# Fitting a nanobody to a sponge death domain protein

How does a binder grip a surface that is greasy and charged at once? This site, on a death domain-containing protein from the sponge Amphimedon queenslandica, posed that problem. Its mostly helical face set aromatic and aliphatic side chains, which favor burial, beside acidic ones, which need polar partners when they give up water.

The target sequence: MATNPEELKRAFDRELNITDFRLVWEKAGVLAGRWDSIGILLGISYKKLYEIESETKTARGCLQKVFDCWLSRNYDYKSHGVPTLRMLCNSIKSNSGGADLALAIEIAKEYAINLTSSGKATTSPVDTSSK

The starting binder, a nanobody: EVQLVESGGGLVQPGGSLRLSCAASGFPINLFAIAWFRQAPGKEREGVSGIDGKDGTTYYADSVKGRFTISSDNAKNTVYLQMNSLRPEDTAVYYCARGLPGLKSWDDPKQYRYWGKGTLVTVSS

A model of the two together, with the target as the first chain:
Amino acid sequence: MATNPEELKRAFDRELNITDFRLVWEKAGVLAGRWDSIGILLGISYKKLYEIESETKTARGCLQKVFDCWLSRNYDYKSHGVPTLRMLCNSIKSNSGGADLALAIEIAKEYAINLTSSGKATTSPVDTSSK
Amino acid sequence: EVQLVESGGGLVQPGGSLRLSCAASGFPINLFAIAWFRQAPGKEREGVSGIDGKDGTTYYADSVKGRFTISSDNAKNTVYLQMNSLRPEDTAVYYCARGLPGLKSWDDPKQYRYWGKGTLVTVSS
């Protein structure tokens, strides 16, 4: 992993795919009990979420399928955006506003990104004036 | 964890009013479908009213239209059921339930994965 801030920031915006499943799971798998709100916020269709719910009996398995669907771009990515850690953190930030917000902030900090509690992520700590 | 806690039930005379509350935690209520169901002794659980977070659409059973109003307060993460002109046949345990948004059948209990424990409403003189 890059050690300078600009490399870290670029990694935060790197397009993800299914080979990044383990990375995503390590960062956000703790949110399994909120799999459905995460799926909605990531833009997974309601039809697909109903299918996941009917096929899977554990919250953990449901979240794994949500991430599989997301990383495979099996959703309207033209409207919601391509998979990135920034997209994941923004979706987590929008969920409930409690422990999920704290997790999104901690993930972003690993990549030199300062997320705010009330709005969109800033582009970088050095460009706070562009808010 | 997802939790739904109903309150506001009690004993009221015919023609009276009650306001039920469903306090939600672990999720934002505006992302989901929230509905009230009721079950009288010996009867099947039936849909009373719902609100779909997809577009804010509200639903009512024919038996309660014009008497009951569903509403939400996102700041308090709470859904309300204002029940006016209460009748003895409204006597039941009232449950709050949460399901995925974009419902096809708002009054189908199988569409709702999470349920509260219920609050008793008794309409009796």
């Amino acid at each position: 992993m890059a050690t300078n801030p600009e490399e870290l920031k670029r990694a935060f915006d790197r397009e993800l795919n299914i080979t990044d499943f383990r990375l995503v799971w390590e960062k956000a798998g703790v949110l399994a009990g909120r799999w459905d709100s995460i799926g909605i916020l990531l833009g997974i269709s309601y039809k697909k979420l109903y299918e996941i719910e009917s096929e899977t009996k554990t919250a953990r398995g449901c979240l794994q399928k949500v991430f599989d669907c997301w990383l495979s771009r099996n959703y309207d990515y033209k409207s919601h955006g391509v998979p990135t850690l920034r997209m994941l953190c923004n979706s987590i930030k929008s969920n409930s506003g409690g422990a999920d917000l704290a997790l999104a902030i901690e993930i972003a900090k690993e990549y030199a990104i300062n997320l705010t509690s009330s709005g969109k992520a800033t582009t970088s700590p050095v460009d706070t004036s562009s808010k | 964890e997802v939790q739904l806690v109903e309150s506001g039930g009690g004993l009221v005379q015919p023609g009276g009013s009650l306001r039920l509350s469903c306090a939600a935690s672990g999720f934002p209520i505006n992302l989901f479908a929230i509905a009230w169901f009721r079950q009288a002794p010996g009867k099947e659980r039936e849909g009373v009213s719902g609100i779909d977070g997809k577009d804010g659409t509200t639903y009512y059973a024919d038996s309660v239209k014009g008497r009951f109003t569903i509403s939400s307060d996102n700041a308090k993460n709470t859904v309300y059921l204002q029940m006016n002109s209460l009748r003895p046949e409204d006597t039941a345990v009232y449950y709050c339930a949460r399901g995925l948004p974009g419902l096809k059948s708002w009054d189908d209990p199988k569409q709702y994965r999470y349920w509260g424990k219920g609050t008793l409403v008794t309409v009796s003189s």

Every structure and change in binding described here was computed, and none was measured. Residues are numbered sequentially along each chain, without an antibody numbering scheme.

At the start, the binder's CDR1 loop laid L31 and F32 against target S37, I40, L41 and D36. From CDR2, K54 met target Y46. In CDR3, R98 and R113 formed salt bridges with target D36 and E53, while L100 and P101 lay among the hydrophobic residues. Each candidate was built on and compared with the reference, the best design up to that point.

## 1. K54→R

K54→R in CDR2 was evaluated for its effect on binding, and the predicted call was favorable. Arginine rested against target Y46 as lysine had, and its flat guanidinium group may have suited the ring better. Binder L31 gained a backbone hydrogen bond to Y46 and L103 reached target Y50, although L100 lost its backbone bond to Y50 and P101 left target I40. This became the reference.

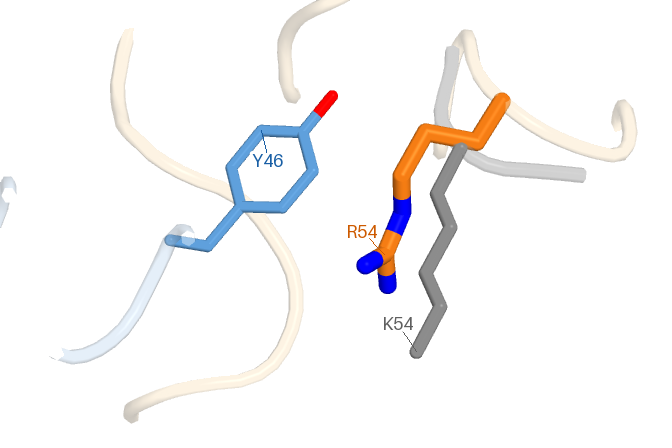
K54→R beside target Y46, with the old side chain gray, the new one orange and target residues blue. Each close-up shows one of several predicted models, with close polar atoms joined by dashes; a bond that most other predictions lack is treated as absent in the text.

## 2. F27→W, R98→N and Y114→T

If tested, F27→W, R98→N and Y114→T together would be expected to fall far behind the reference. No reliable docking emerged. Binder F27 had made a backbone bond to target S96, and Y114 had only grazed the surface. Losing the salt bridge from R98 to target D36 was a plausible cause, but the replacements could not be separated, and none was kept.

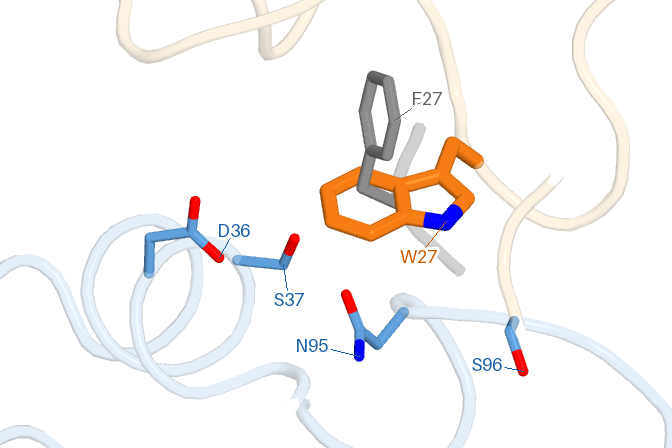
F27→W with target D36, S37, N95 and S96.

## 3. R113→K

Basically, R113→K in CDR3 left predicted binding about where it was. Lysine kept the positive charge and still lay against target E53, but without the salt bridge, suggesting that this exact pairing was dispensable. Arginine stayed.

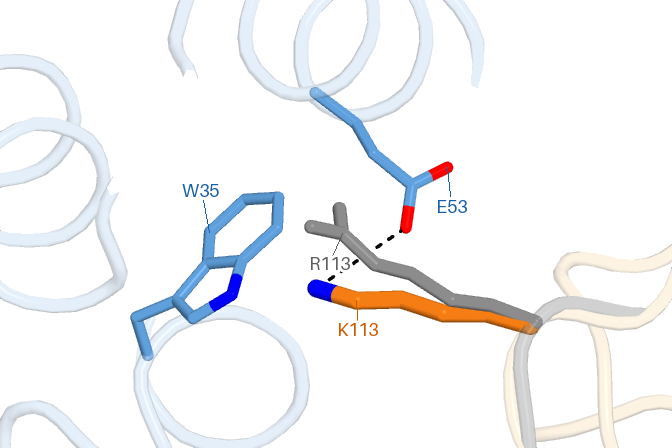
R113→K near target W35 and E53, with the old binder laid onto the new pose.

## 4. P28→R

With P28→R in CDR1, the modelled interaction gained strength. Proline had touched target N95 and S96, whereas arginine touched only N95. A flexible polar side chain might suit this polar loop, but the contacts did not explain the gain. R28 was carried forward.

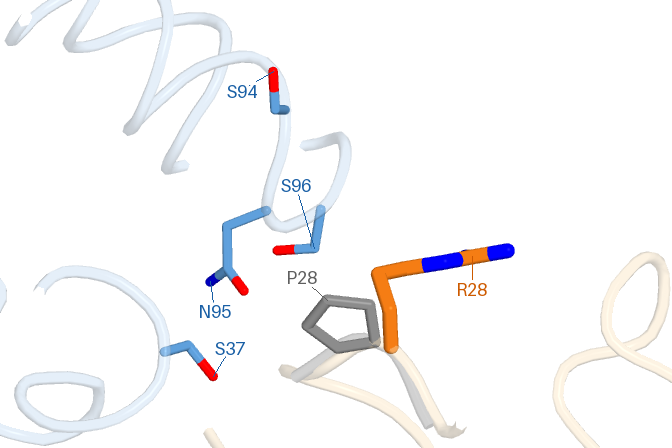
P28→R with target S37, S94, N95 and S96.

## 5. P101→L

For P101→L in CDR3, the computed verdict was unfavorable. Both side chains leaned on target Y46. Binder L100 recovered its backbone bond to target Y50, but K104 lost its hydrogen bond and packing there. Leucine may have rearranged the loop without offering enough in return, and proline was retained.

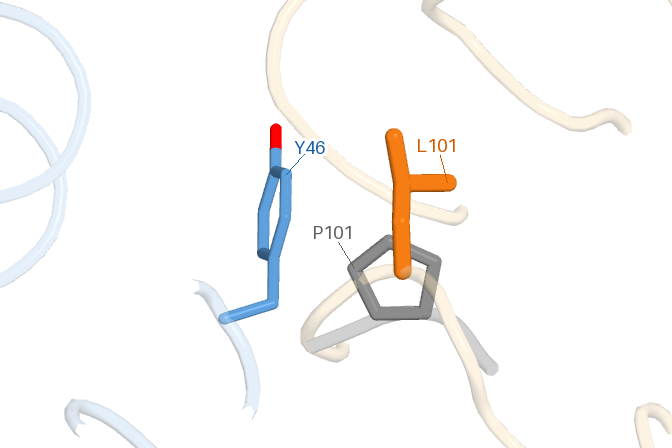
P101→L beside target Y46.

## 6. R113→K

R113→K, now alongside R28, was expected to come out about level with the reference. Again lysine stayed against target E53 without bridging to it, so the tolerance held in both backgrounds. The reference was unchanged.

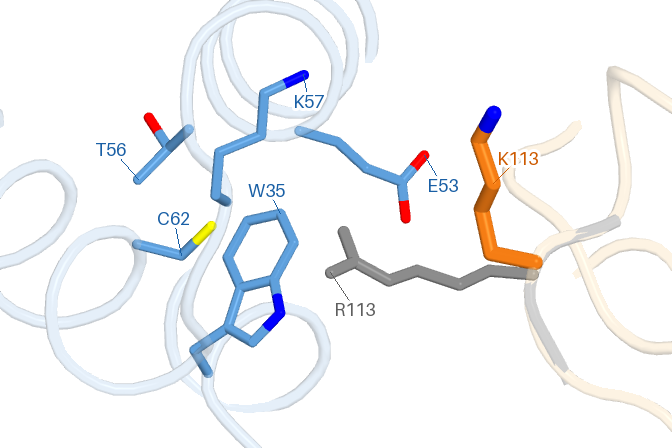
R113→K with target W35, E53, T56, K57 and C62.

## 7. R54→N

R54→N pushed predicted binding downward. Asparagine kept contact with target Y46 and even added a hydrogen bond. However, binder L31 lost its backbone bond to Y46, L103 left target Y50, and K104 lost its bond to Y50. The new bond apparently could not pay for those losses, so R54 stayed.

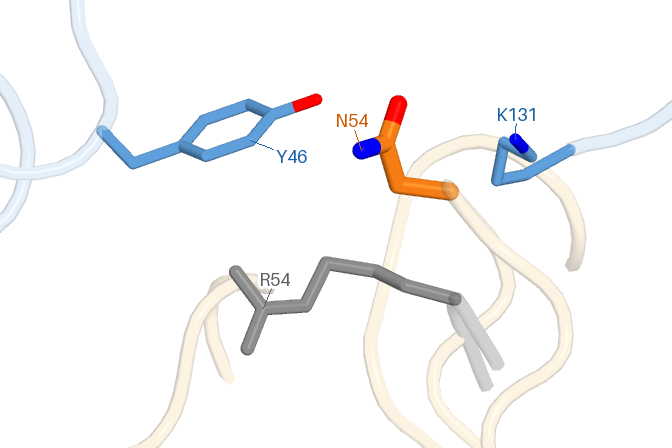
R54→N with target Y46 and K131.

## 8. R113→V

The interaction made by R113→V was predicted to lose a great deal of strength. The model could no longer place the binder with confidence. Valine is short, branched and nonpolar, so it probably offered target E53 neither the reach nor the polarity of arginine or lysine. It was discarded.

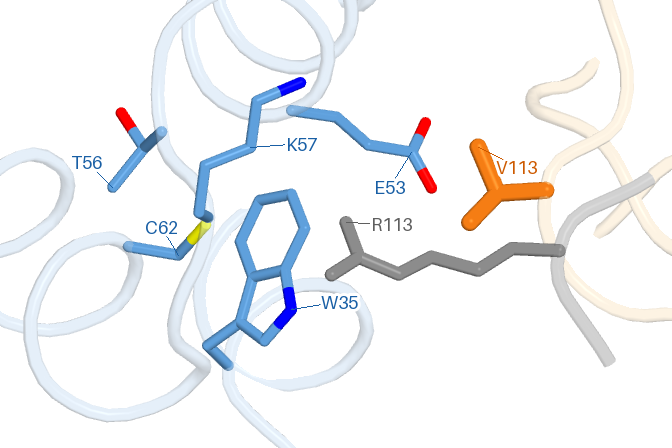
R113→V with target W35, E53, T56, K57 and C62.

## 9. F32→N

The prediction for F32→N in CDR1 was strongly unfavorable. Phenylalanine had covered target D36, S37 and I40, and asparagine gave no dependable complex. A small amide presumably could not replace that broad ring against the helix. F32 remained.

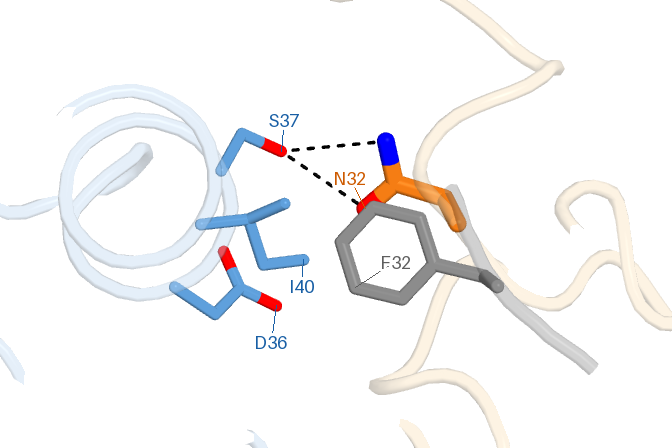
F32→N with target D36, S37 and I40.

## 10. L31→W

Put to the test, L31→W in CDR1 should trail the reference, according to the model. Tryptophan preserved leucine's contacts with target I40 and L41 and the backbone bond to Y46, and it added S37. But binder R28 came away from target N95, hinting that the bulky ring disturbed its own loop. Leucine was kept.

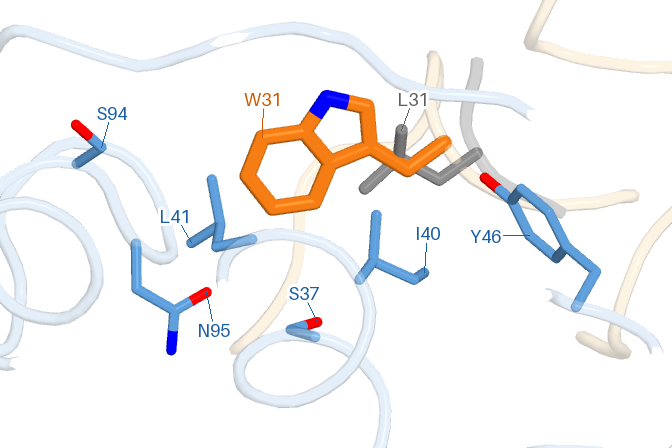
L31→W with target S37, I40, L41, Y46, S94 and N95.

## 11. R98→M

R98→M drove predicted binding sharply down. Methionine is long but uncharged, so it could not form the salt bridge with target D36, and no trustworthy pose was found. This single change supported the earlier suspicion that the charge pair anchored the interface. R98 stayed.

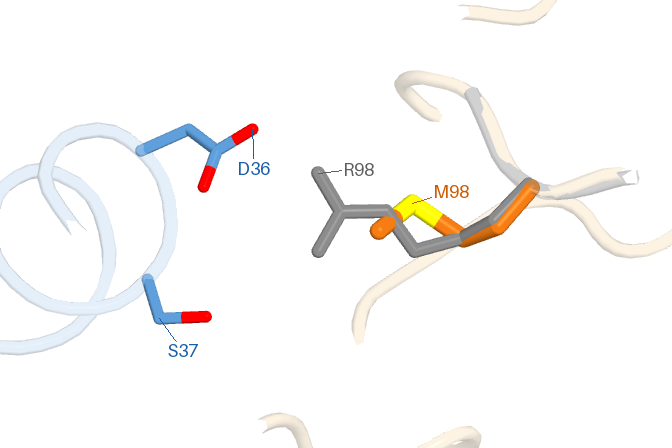
R98→M near target D36 and S37, with the variant laid onto the earlier design's pose.

## 12. R54→K

With R54→K, the modelled interaction lost strength. Lysine still touched target Y46, and the original contacts of binder L100 and P101 returned, but L31 lost its backbone bond to Y46 and K104 left target Y50. Charge alone seemed insufficient: of the three residues compared here, only arginine came with that L31 bond. It was retained.

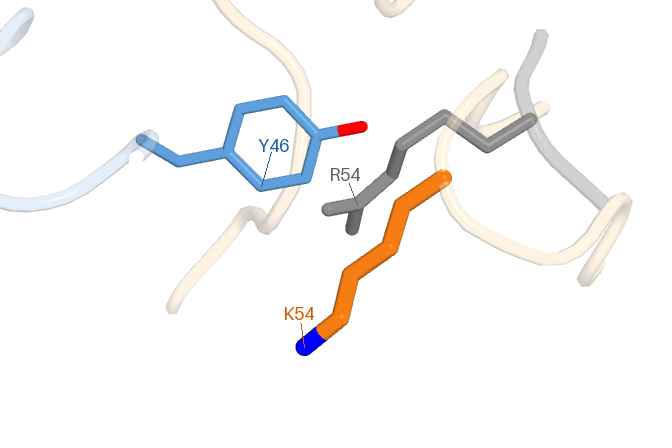
R54→K beside target Y46.

## 13. L100→W and L103→I

L100→W and L103→I were evaluated together in CDR3, and the computed call was favorable. At 100, leucine had touched target Y46, L49 and Y50. Tryptophan extended this to W35, D36, I40 and E53, and hydrogen-bonded to E53. Isoleucine at 103 kept target K47 and Y50 and added Y46. Broader coverage probably outweighed the loss of binder K104's bond to Y50, though neither replacement was isolated. Both entered the reference.

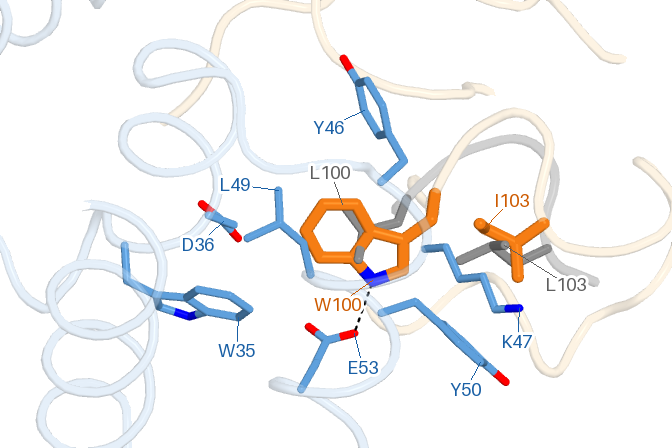
L100→W and L103→I with target W35, D36, Y46, K47, L49, Y50 and E53.

## 14. R54→Y, I103→R and R113→I

R54→Y, I103→R and R113→I were expected to finish far behind the reference. Y54 still met target Y46, but R103 kept only Y50, perhaps repelled by target K47, and I113 touched E53 without a salt bridge. The binder shifted, and both L31's backbone bond and W100's packing with Y46 disappeared. Any of the replacements could have contributed, and all were dropped.

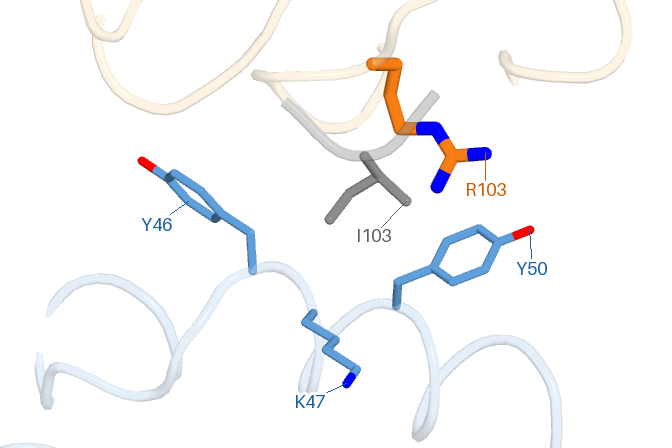
I103→R with target Y46, K47 and Y50.

## 15. R28→M, L31→D and I103→V

In short, R28→M, L31→D and I103→V sent predicted binding steeply downward. The docking became uncertain. Binder R28 had by then been bonding to the backbone of target S94, which methionine's side chain could not do, and valine shortened the residue facing target Y46, K47 and Y50. Aspartate put a charge where leucine had met target I40 and L41, a likely but unproven culprit. The reference stood.

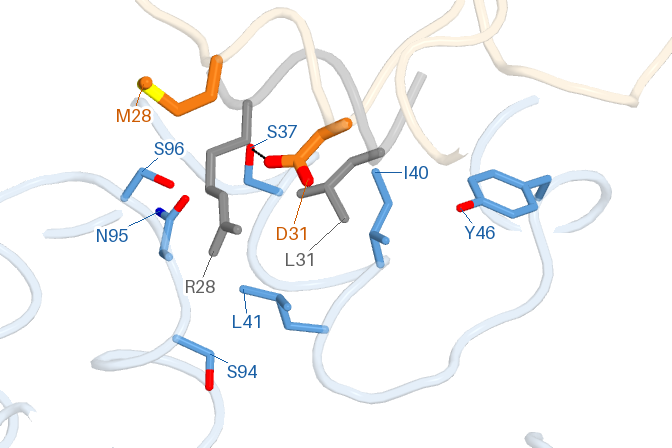
L31→D and R28→M with target S37, I40, L41, Y46, S94, N95 and S96.

## 16. W100→Y, P101→I and R113→Q

With W100→Y, P101→I and R113→Q, the interaction was predicted to gain strength. Tyrosine gave up target W35 and I40 but hydrogen-bonded to both D36 and E53, its ring still against Y46, L49 and Y50. I101 kept proline's contact with Y46, and binder R54 gained a hydrogen bond to that residue. Q113 only brushed Y50 and E53, losing the salt bridge. Tyrosine's pairing with both acids may have compensated, but the credit belonged to the set, which became the reference.

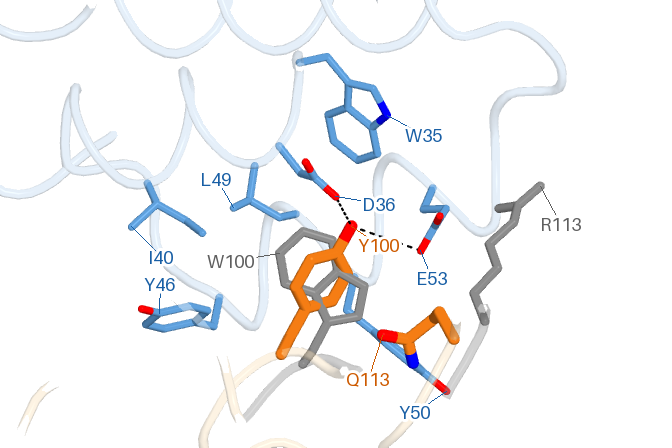
W100→Y and R113→Q with target W35, D36, I40, Y46, L49, Y50 and E53.

## 17. Y100→R

The computed call on Y100→R was heavily unfavorable. A positive charge near two acids might look attractive, yet arginine only skimmed target E53, losing tyrosine's hydrogen bonds and packing. The binder moved: I101 reached target D36 and L49, while R54 lost its bond to Y46 and I103 left that ring. The site appeared to need aromatic bulk more than charge, so Y100 stayed.

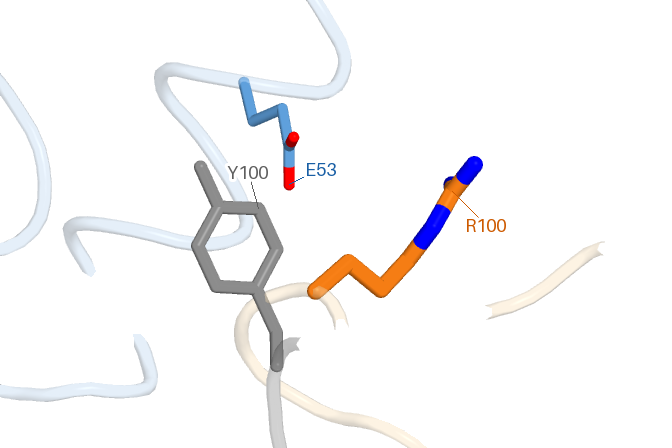
Y100→R near target E53, with the old binder laid onto the new pose.

## 18. R28→P, Y100→H and I101→P

If tested, R28→P, Y100→H and I101→P should fall well behind the reference, by the model's account. No convincing complex formed. Binder R28 had only grazed target N95 and S96, I101 had leaned on Y46, and both prolines had been compatible with docking earlier. Suspicion therefore fell on histidine, perhaps too short to span target D36 and E53, although it was not tried alone. None was kept.

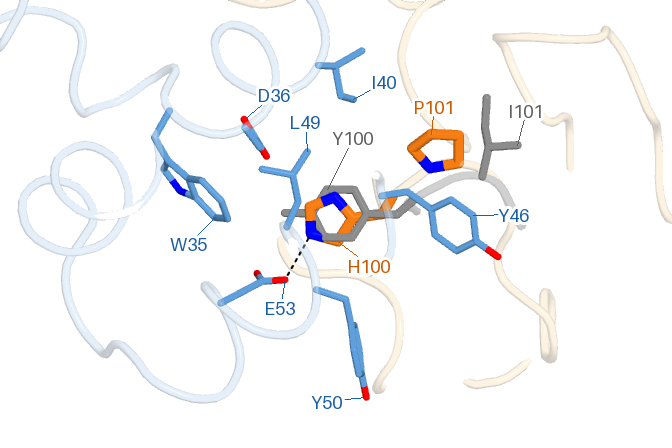
Y100→H and I101→P with target W35, D36, I40, Y46, L49, Y50 and E53.

## What this target wants

Candidate 16 was the best overall, with a confidently modelled interface and far better predicted binding than the start. It carried P28→R, K54→R, L100→Y, P101→I, L103→I and R113→Q.

Its sequence: EVQLVESGGGLVQPGGSLRLSCAASGFRINLFAIAWFRQAPGKEREGVSGIDGRDGTTYYADSVKGRFTISSDNAKNTVYLQMNSLRPEDTAVYYCARGYIGIKSWDDPKQYQYWGKGTLVTVSS

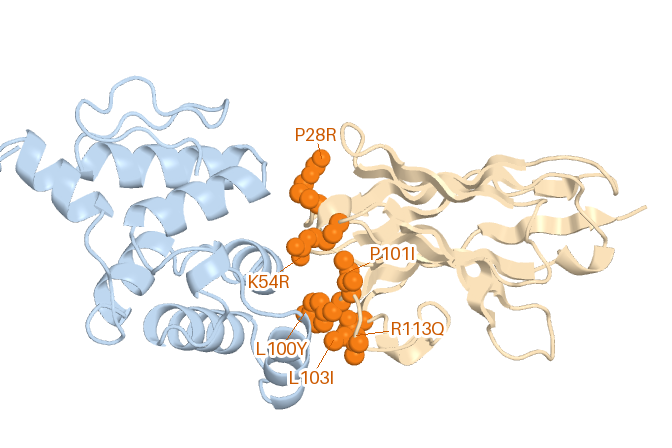
The final complex, with the target pale blue, the binder pale orange and side chains that differ from the start as orange spheres.

The predictions favored a hydrophobic core with well-placed polar partners. On the binder, they called for arginine at 98 to pair with target D36, phenylalanine at 32 over D36 and I40, and leucine at 31 against I40 and L41. Position 100 did best with a large aromatic able to donate hydrogen bonds, tyrosine reaching both D36 and E53. Around target Y46, they favored arginine at 54 and, as parts of combinations, isoleucines at 101 and 103. At the rim, arginine at 28 helped for unclear reasons, and 113 accepted long polar side chains without requiring a salt bridge.

The same predictions argued against neutralizing 98, putting a small polar residue at 32, enlarging 31, or using lysine or asparagine at 54, arginine at 100, leucine at 101 or valine at 113. An added contact was no guarantee of a gain when neighboring residues lost theirs.